# Nanobody substitutions at the surface of a polymerase nucleotidyl transferase domain-containing protein

Target sequence: MKTGKLNKEFEKEIKKINEQIKEKYEPDKIILFGSSARGMITENSDIDMLIIKDTDKKRNERFREVRALVRDLKRRIPFSPLVYTPAEIEKRVNLGDFFVKEILKEGKVLYER

Starting nanobody sequence: QVQLVESGGGLVQAGGSLRLSCAASGRTSGIIAMGWFRQAPGKERESVAAIWPLVGNTHYADSVKGRFTISRDNSKNTVYLQMNSLKPEDTAVYYCAAIDILRGKANLEYNYWGQGTQVTVSS

Modelled complex:
């Protein structure tokens, strides 16, 4: 099993993406979730991030903007951003969205403005 | 940062009413919930009431249902606790608290607290 090498590759890419988003998108908070946050990385794992930003832009615009800001033709690890406002998090928590609740409970905070 | 300031406490006779206020100031854009807690001498702090400001959902402890009402004025970032039919066992320090999703773990726990206001209900 090559988990040590794979983990180092993920950590390197996570740090790179985190710095690009901090500098270029200026979010309020970045939370790593999914297998990378749990330390259960496989060759099929994504880098999953919840990005919280108090913005009036539409969700699909936020998604496209973030993906464009970190685009790297050499990257082999998929990057999966989820971009919510605090108001959207409040709504989803009150609707019983277990996925969002789990991210908040289990996620690893990478950045706080 | 968020700062929470309570007001409206005092001495009141059993059966009376009080209205507590909690004003939030500073960077409040991350607040997704606010609530009231109380602590009587020698007891653990307990939840009294909570509100999610955007959706308006509320929650109450069984011991205060029907007597207490939590409400909000989001234009002023203020929540209120209307306390009616007060009983001596309601005597406590009442604390306002908030969940600010943009600070700390973002884990749906109250992470900002006021300094408390005393409520004393005499017989």
């Amino acid at each position: 099993m090559k988990t040590g090498k794979l983990n180092k590759e993920f950590e390197k890419e996570i740090k790179k993406i985190n710095e690009q988003i901090k500098e270029k998108y200026e979010p309020d908070k970045i939370i790593l979730f999914g297998s990378s946050a749990r330390g259960m990385i496989t060759e099929n794992s994504d880098i999953d991030m919840l990005i919280i930003k108090d913005t009036d832009k539409k969700r699909n615009e936020r998604f496209r903007e973030v993906r464009a800001l970190v685009r790297d033709l050499k990257r082999r690890i998929p990057f999966s951003p989820l971009v919510y406002t605090p108001a959207e998090i409040e709504k989803r928590v009150n609707l019983g969205d277990f996925f969002v609740k789990e991210i908040l409970k289990e996620g690893k905070v990478l950045y706080e403005r | 940062q968020v700062q929470l300031v309570e007001s409206g406490g005092g001495l009141v006779q059993a059966g009376g009413s009080l209205r507590l206020s909690c004003a939030a100031s500073g960077r409040t854009s991350g607040i997704i919930a606010m609530g009231w807690f109380r602590q009587a001498p020698g007891k653990e702090r307990e939840s009294v009431a909570a509100i999610w400001p955007l959706v308006g959902n509320t929650h109450y402890a069984d011991s205060v249902k029907g007597r207490f009402t939590i409400s909000r004025d989001n234009s002023k970032n203020t929540v209120y606790l209307q306390m009616n039919s007060l009983k001596p066992e309601d005597t406590a320090v009442y604390y306002c608290a908030a969940i600010d999703i943009l600070r700390g773990k973002a884990n749906l726990e109250y992470n900002y607290w006021g300094q408390g206001t005393q409520v004393t209900v005499s017989s």

Residues are numbered sequentially along each chain, without an antibody numbering scheme. The site on the target combines helical residues from P86 to N94 and from K101 to K105 with strand residues including D28, K29, I52 and E112. Initially, the binder's CDR2 lies along target A87, E90, K91 and N94, CDR3 spans the strands and helices, and CDR1 meets D28 and E90.

All structures and binding outcomes here come from prediction, and none is measured. Each variant is built on, and compared with, the incumbent, meaning the best design so far.

## CDR3 and its surroundings

By the model's reckoning, the G104Y variant is a far weaker binder than the starting design. Binder G104 hydrogen-bonds through its backbone to target K29 and E112, whereas the tyrosine variant cannot be placed reliably on the target. Glycine allows close approach and unusual backbone angles, either of which a large ring might prevent.

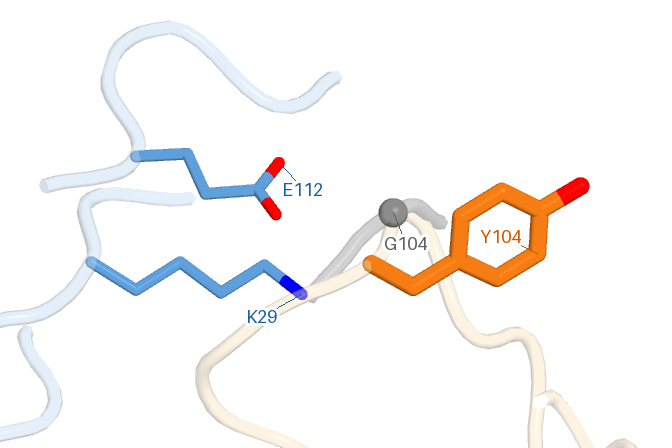
G104Y beside target K29 and E112, with the old side chain in gray, the new one in orange and target residues in blue. Throughout, dashed lines are the polar contacts of just the one model drawn; only those that persist from model to model count as bonds in the text.

With L108M, the binder is expected to bind much less tightly. Binder L108 rests against target V93 and L104, and with methionine the binding geometry becomes uncertain. Both side chains are hydrophobic, but the longer, more flexible one may fit this patch less well.

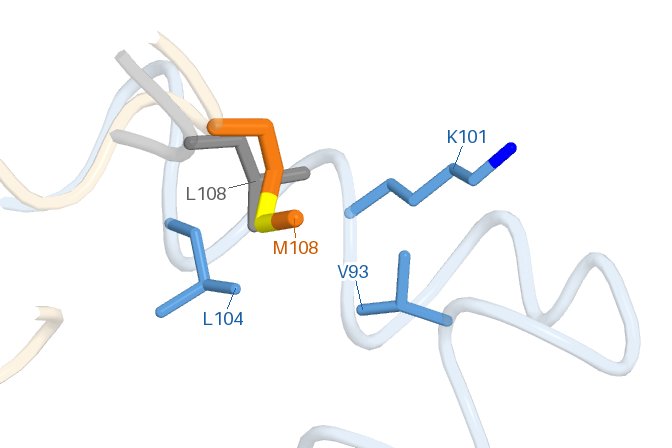
L108M with target V93, K101 and L104.

Introduced into the binder, L102H+G104S gives a predicted affinity that is severely compromised. Binder L102 lies against target D28, I52 and P86, and its backbone bonds to K29. The variant has no dependable docked arrangement. A polar ring at 102 or the loss of glycine at 104 could each be responsible.

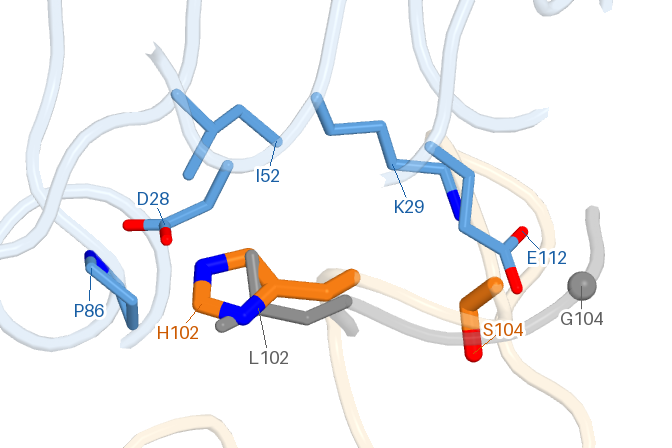
L102H+G104S laid onto the earlier design's pose, with target D28, K29, I52, P86 and E112.

The model makes S29L+A106P a stronger binder than the incumbent. In CDR1, S29 only grazes target D54 and P86, while leucine packs against both. In CDR3, position 106 trades contact with target K29 for contact with L104. Binder I101 meanwhile leaves target L104, and binder L102 leaves P86. Added nonpolar contact or a stiffer loop may help, although neither substitution can be credited alone. Both are carried forward.

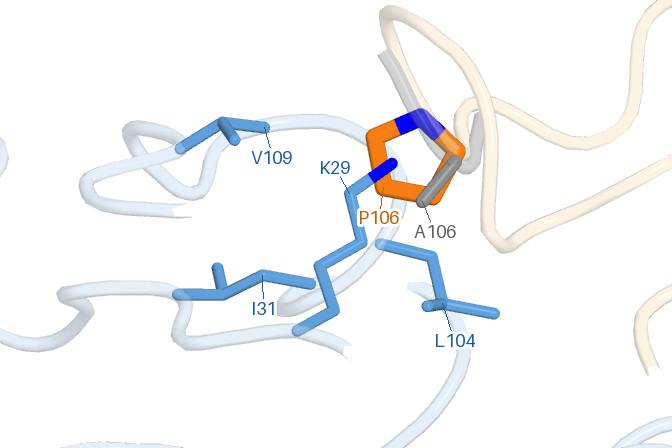
A106P with target K29, I31, L104 and V109.

## The E90 helix and the K29 strand

With L54I, the binder is expected to bind more tightly, and this variant becomes the incumbent. Like leucine, isoleucine touches target A87 and E90 and keeps a backbone hydrogen bond to E90. The contacts do not explain the gain, though branching nearer the backbone may suit this part of CDR2.

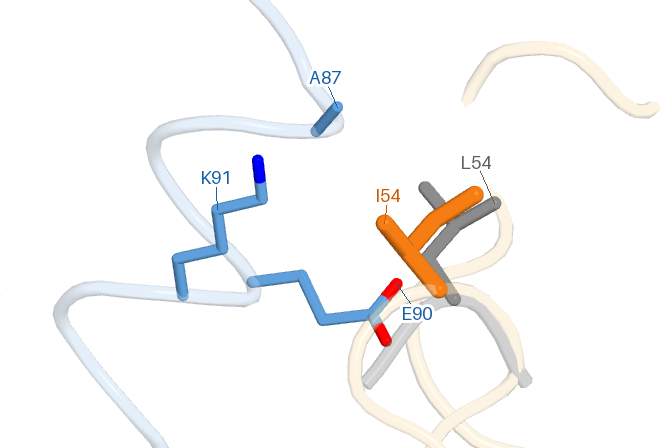
L54I with target A87, E90 and K91.

Introducing I54H+V55Y sharply lowers the predicted affinity. Both positions keep their previous contacts, including backbone bonds to target E90. Histidine even adds a hydrogen bond to E90, and tyrosine reaches target L95. Extra contacts thus need not mean a better design. The two rings may be awkward to accommodate against the helix, but their effects cannot be separated.

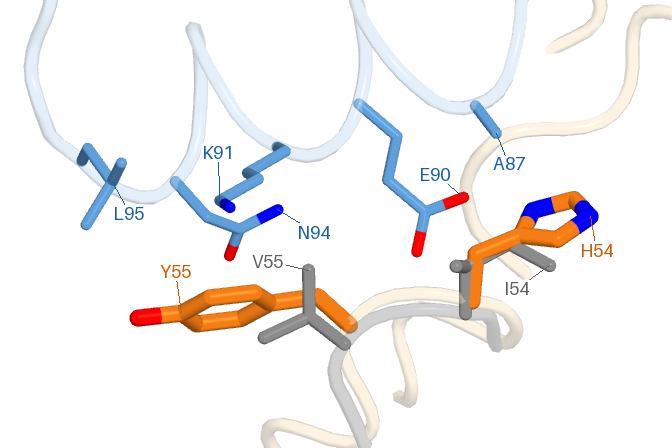
I54H+V55Y with target A87, E90, K91, N94 and L95.

By the model's reckoning, L102I+G104K binds far more weakly than the incumbent. Binder L102 now packs against target D28, K29 and I52, and G104 still bonds to K29 and E112. The variant yields no trustworthy placement. This is again consistent with a need for glycine at 104, although the change at 102 could also contribute.

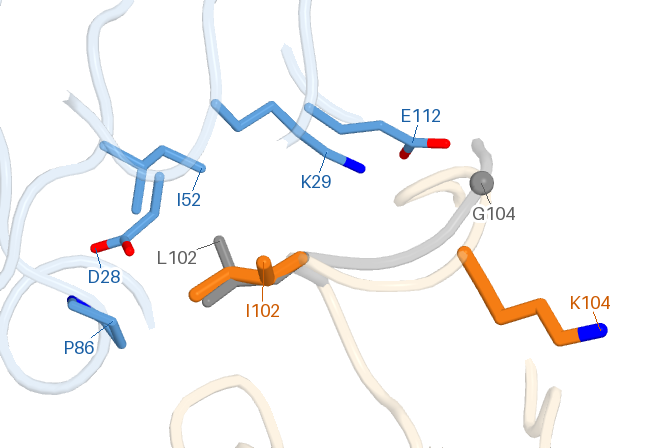
L102I+G104K with target D28, K29, I52, P86 and E112.

With V55I, the binder is expected to bind less tightly. Isoleucine preserves valine's backbone bond to target E90 and its packing against E90, K91 and N94. Nearby, however, binder W52 loses contact with target V93, and binder N57 loses its hydrogen bond to N94. A new bond from binder K105 to the backbone of target K105 apparently does not compensate. The extra carbon may displace the neighbouring CDR2 residues.

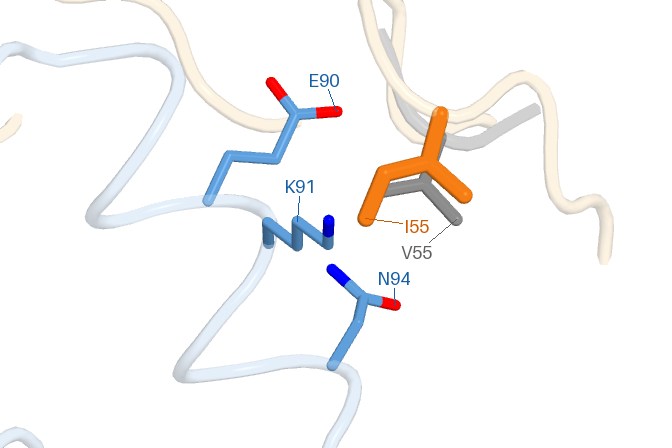
V55I with target E90, K91 and N94.

Introduced into CDR1, I32L gives a computed affinity that is greatly reduced. Binder I32 lies against target E90, while the leucine variant has no well-defined position on the target. Since the two residues are isomers, side-chain shape probably matters more here than hydrophobicity alone.

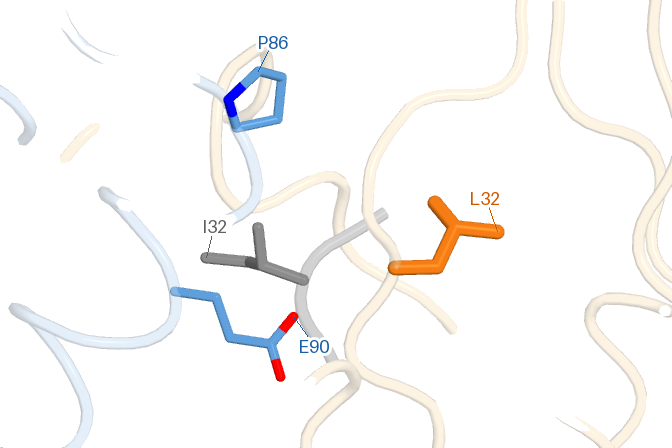
I32L laid onto the earlier design's pose, with target P86 and E90.

The model rates L102F a far weaker binder than the incumbent. Leucine's fit against target D28, K29 and I52 gives way to an uncertain complex. This time position 102 changes alone, which suggests that a rigid aromatic ring suits the space poorly.

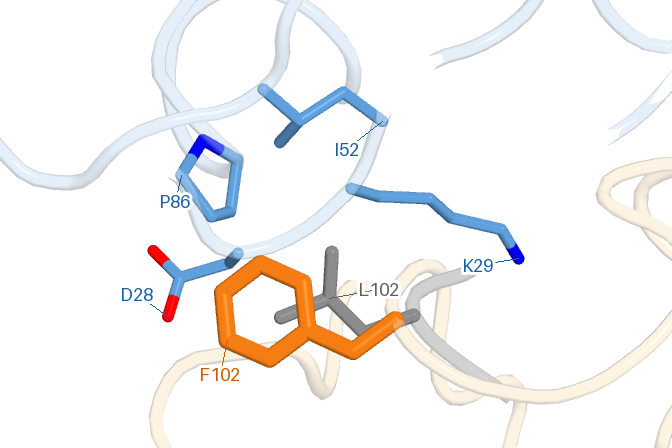
L102F with target D28, K29, I52 and P86.

## Where CDR1 and CDR2 meet

With I54V, the binder is expected to bind more tightly, and valine is carried forward. Packing against target A87 and E90 and the backbone bond to E90 are unchanged, so the contacts again offer no explanation. The progression from leucine to isoleucine to valine suggests a preference for a compact, β-branched side chain.

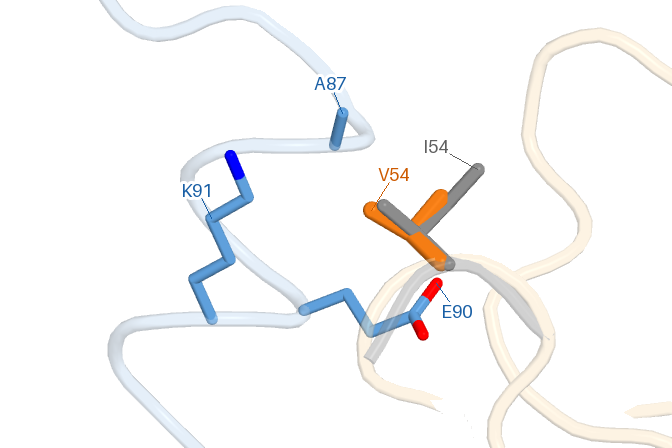
I54V with target A87, E90 and K91.

Introduced into the binder, A33I gives a predicted affinity that is badly compromised. Neither residue makes a persistent contact with the target, yet binder L108 loses its contact with target L104. The effect is presumably indirect, perhaps through the way the binder's loops pack together.

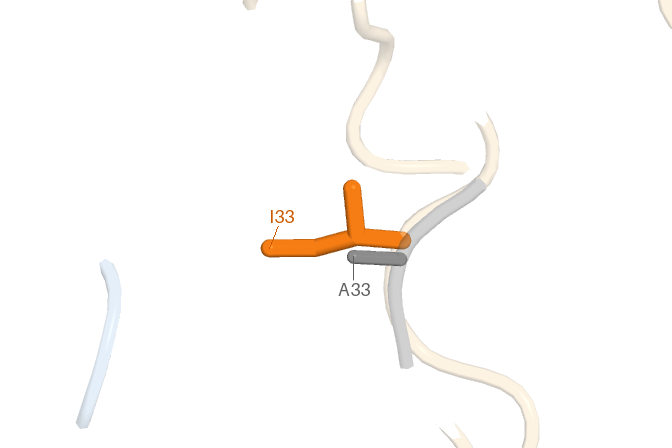
A33I, with no target residue close enough to be drawn.

By the model's reckoning, A33I+P53R is a stronger binder than the incumbent, and replaces it. I33 still has no lasting target contact. Binder P53 only brushes target E90, whereas R53 forms a backbone hydrogen bond to it. Binder L108 also gains contact with target K101, and binder I101 loses contact with P86.

Comparison with A33I alone shows that P53R reverses the predicted loss, although whether it needs I33 is untested. Replacing proline frees a backbone NH to donate a hydrogen bond, which may matter more than arginine's charge, as no salt bridge appears.

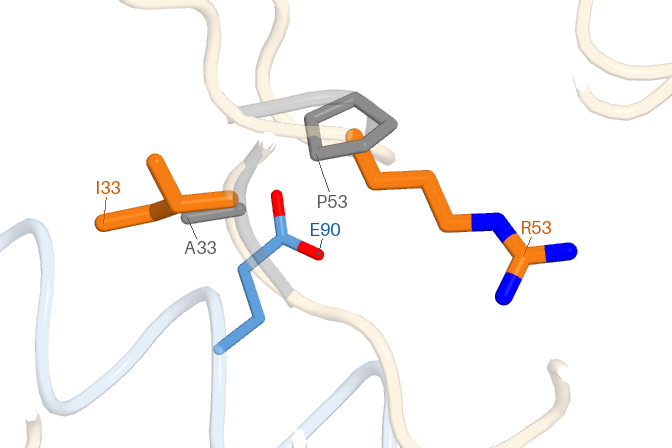
A33I+P53R with target E90.

## The flanks of the site

With P106G, the binder is expected to bind about as tightly, and the incumbent stays. Proline packs against target L104, while glycine makes only glancing contact with target K29, L104 and K105. Neither proline's packing nor its rigidity seems essential in this design.

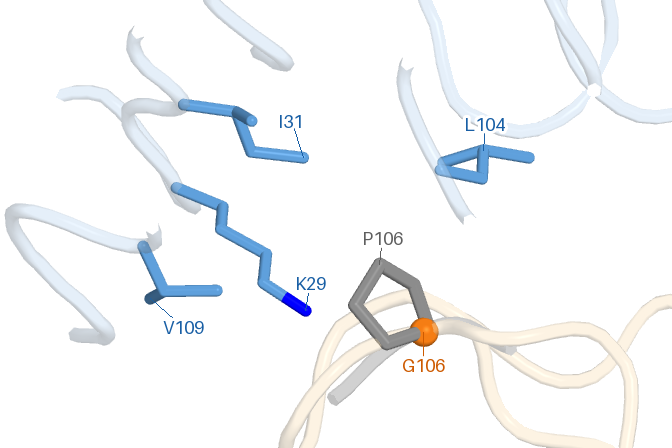
P106G with target K29, I31, L104 and V109.

Introducing I31L+L108Y greatly reduces the predicted affinity. Binder position 31 hardly meets target E90 with either residue. Tyrosine at 108 keeps leucine's contacts with target V93 and K101 and adds L104, so the contacts do not account for the loss. Together with L108M, the result hints that leucine fits best at 108, but I31L may also be responsible.

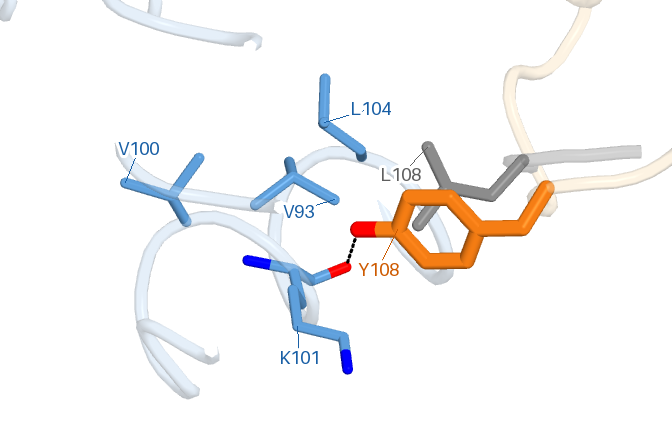
L108Y with target V93, V100, K101 and L104.

The model rates R27E about as good a binder as the incumbent, which is retained. Binder R27 forms a salt bridge with target D28, packs against R113 and bonds to its backbone, but also sits near that residue's positive charge. Glutamate has no stable target contact, while binder L108 gains one with target K105. The arginine's attractions may be offset by repulsion and the cost of shedding water.

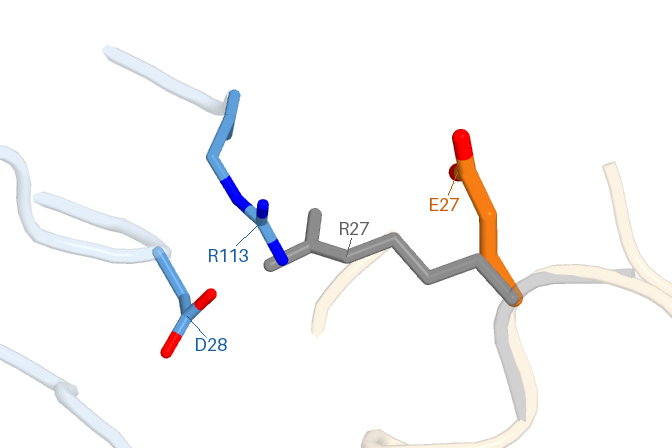
R27E with target D28 and R113.

## What the target wants from a binder

The best design carries S29L+A33I+P53R+L54V+A106P. It has a confidently modelled interface and is predicted to bind far better than the starting nanobody.

Final sequence: QVQLVESGGGLVQAGGSLRLSCAASGRTLGIIIMGWFRQAPGKERESVAAIWRVVGNTHYADSVKGRFTISRDNSKNTVYLQMNSLKPEDTAVYYCAAIDILRGKPNLEYNYWGQGTQVTVSS

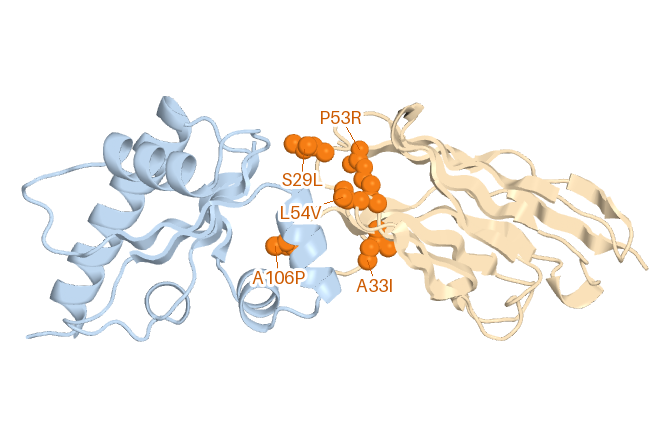
The final complex, with the target in pale blue, the binder in pale orange and side chains that differ from the start as orange spheres.

The predictions favor backbone hydrogen bonds at two places, each supported by closely fitted side chains. At target E90, binder positions 53 to 55 supply the bonds, with arginine preferred to proline at 53 alongside I33, and compact valines at 54 and 55. Binder I32, W52 and N57 complete the contact with this helix. At target K29 and E112, CDR3 supplies the bonds, and the predictions favor leucine at 102 and glycine at 104.

Around these anchors, the favored design has binder L108 against target V93 and K101, and binder L29 against D54 and P86, although L29 is tested only together with P106. Binder positions 27 and 106 appear more tolerant. The predictions argue against extra bulk at 55, 102 and 104, against A33I without P53R, and against assuming that conservative swaps such as I32L and L108M are harmless.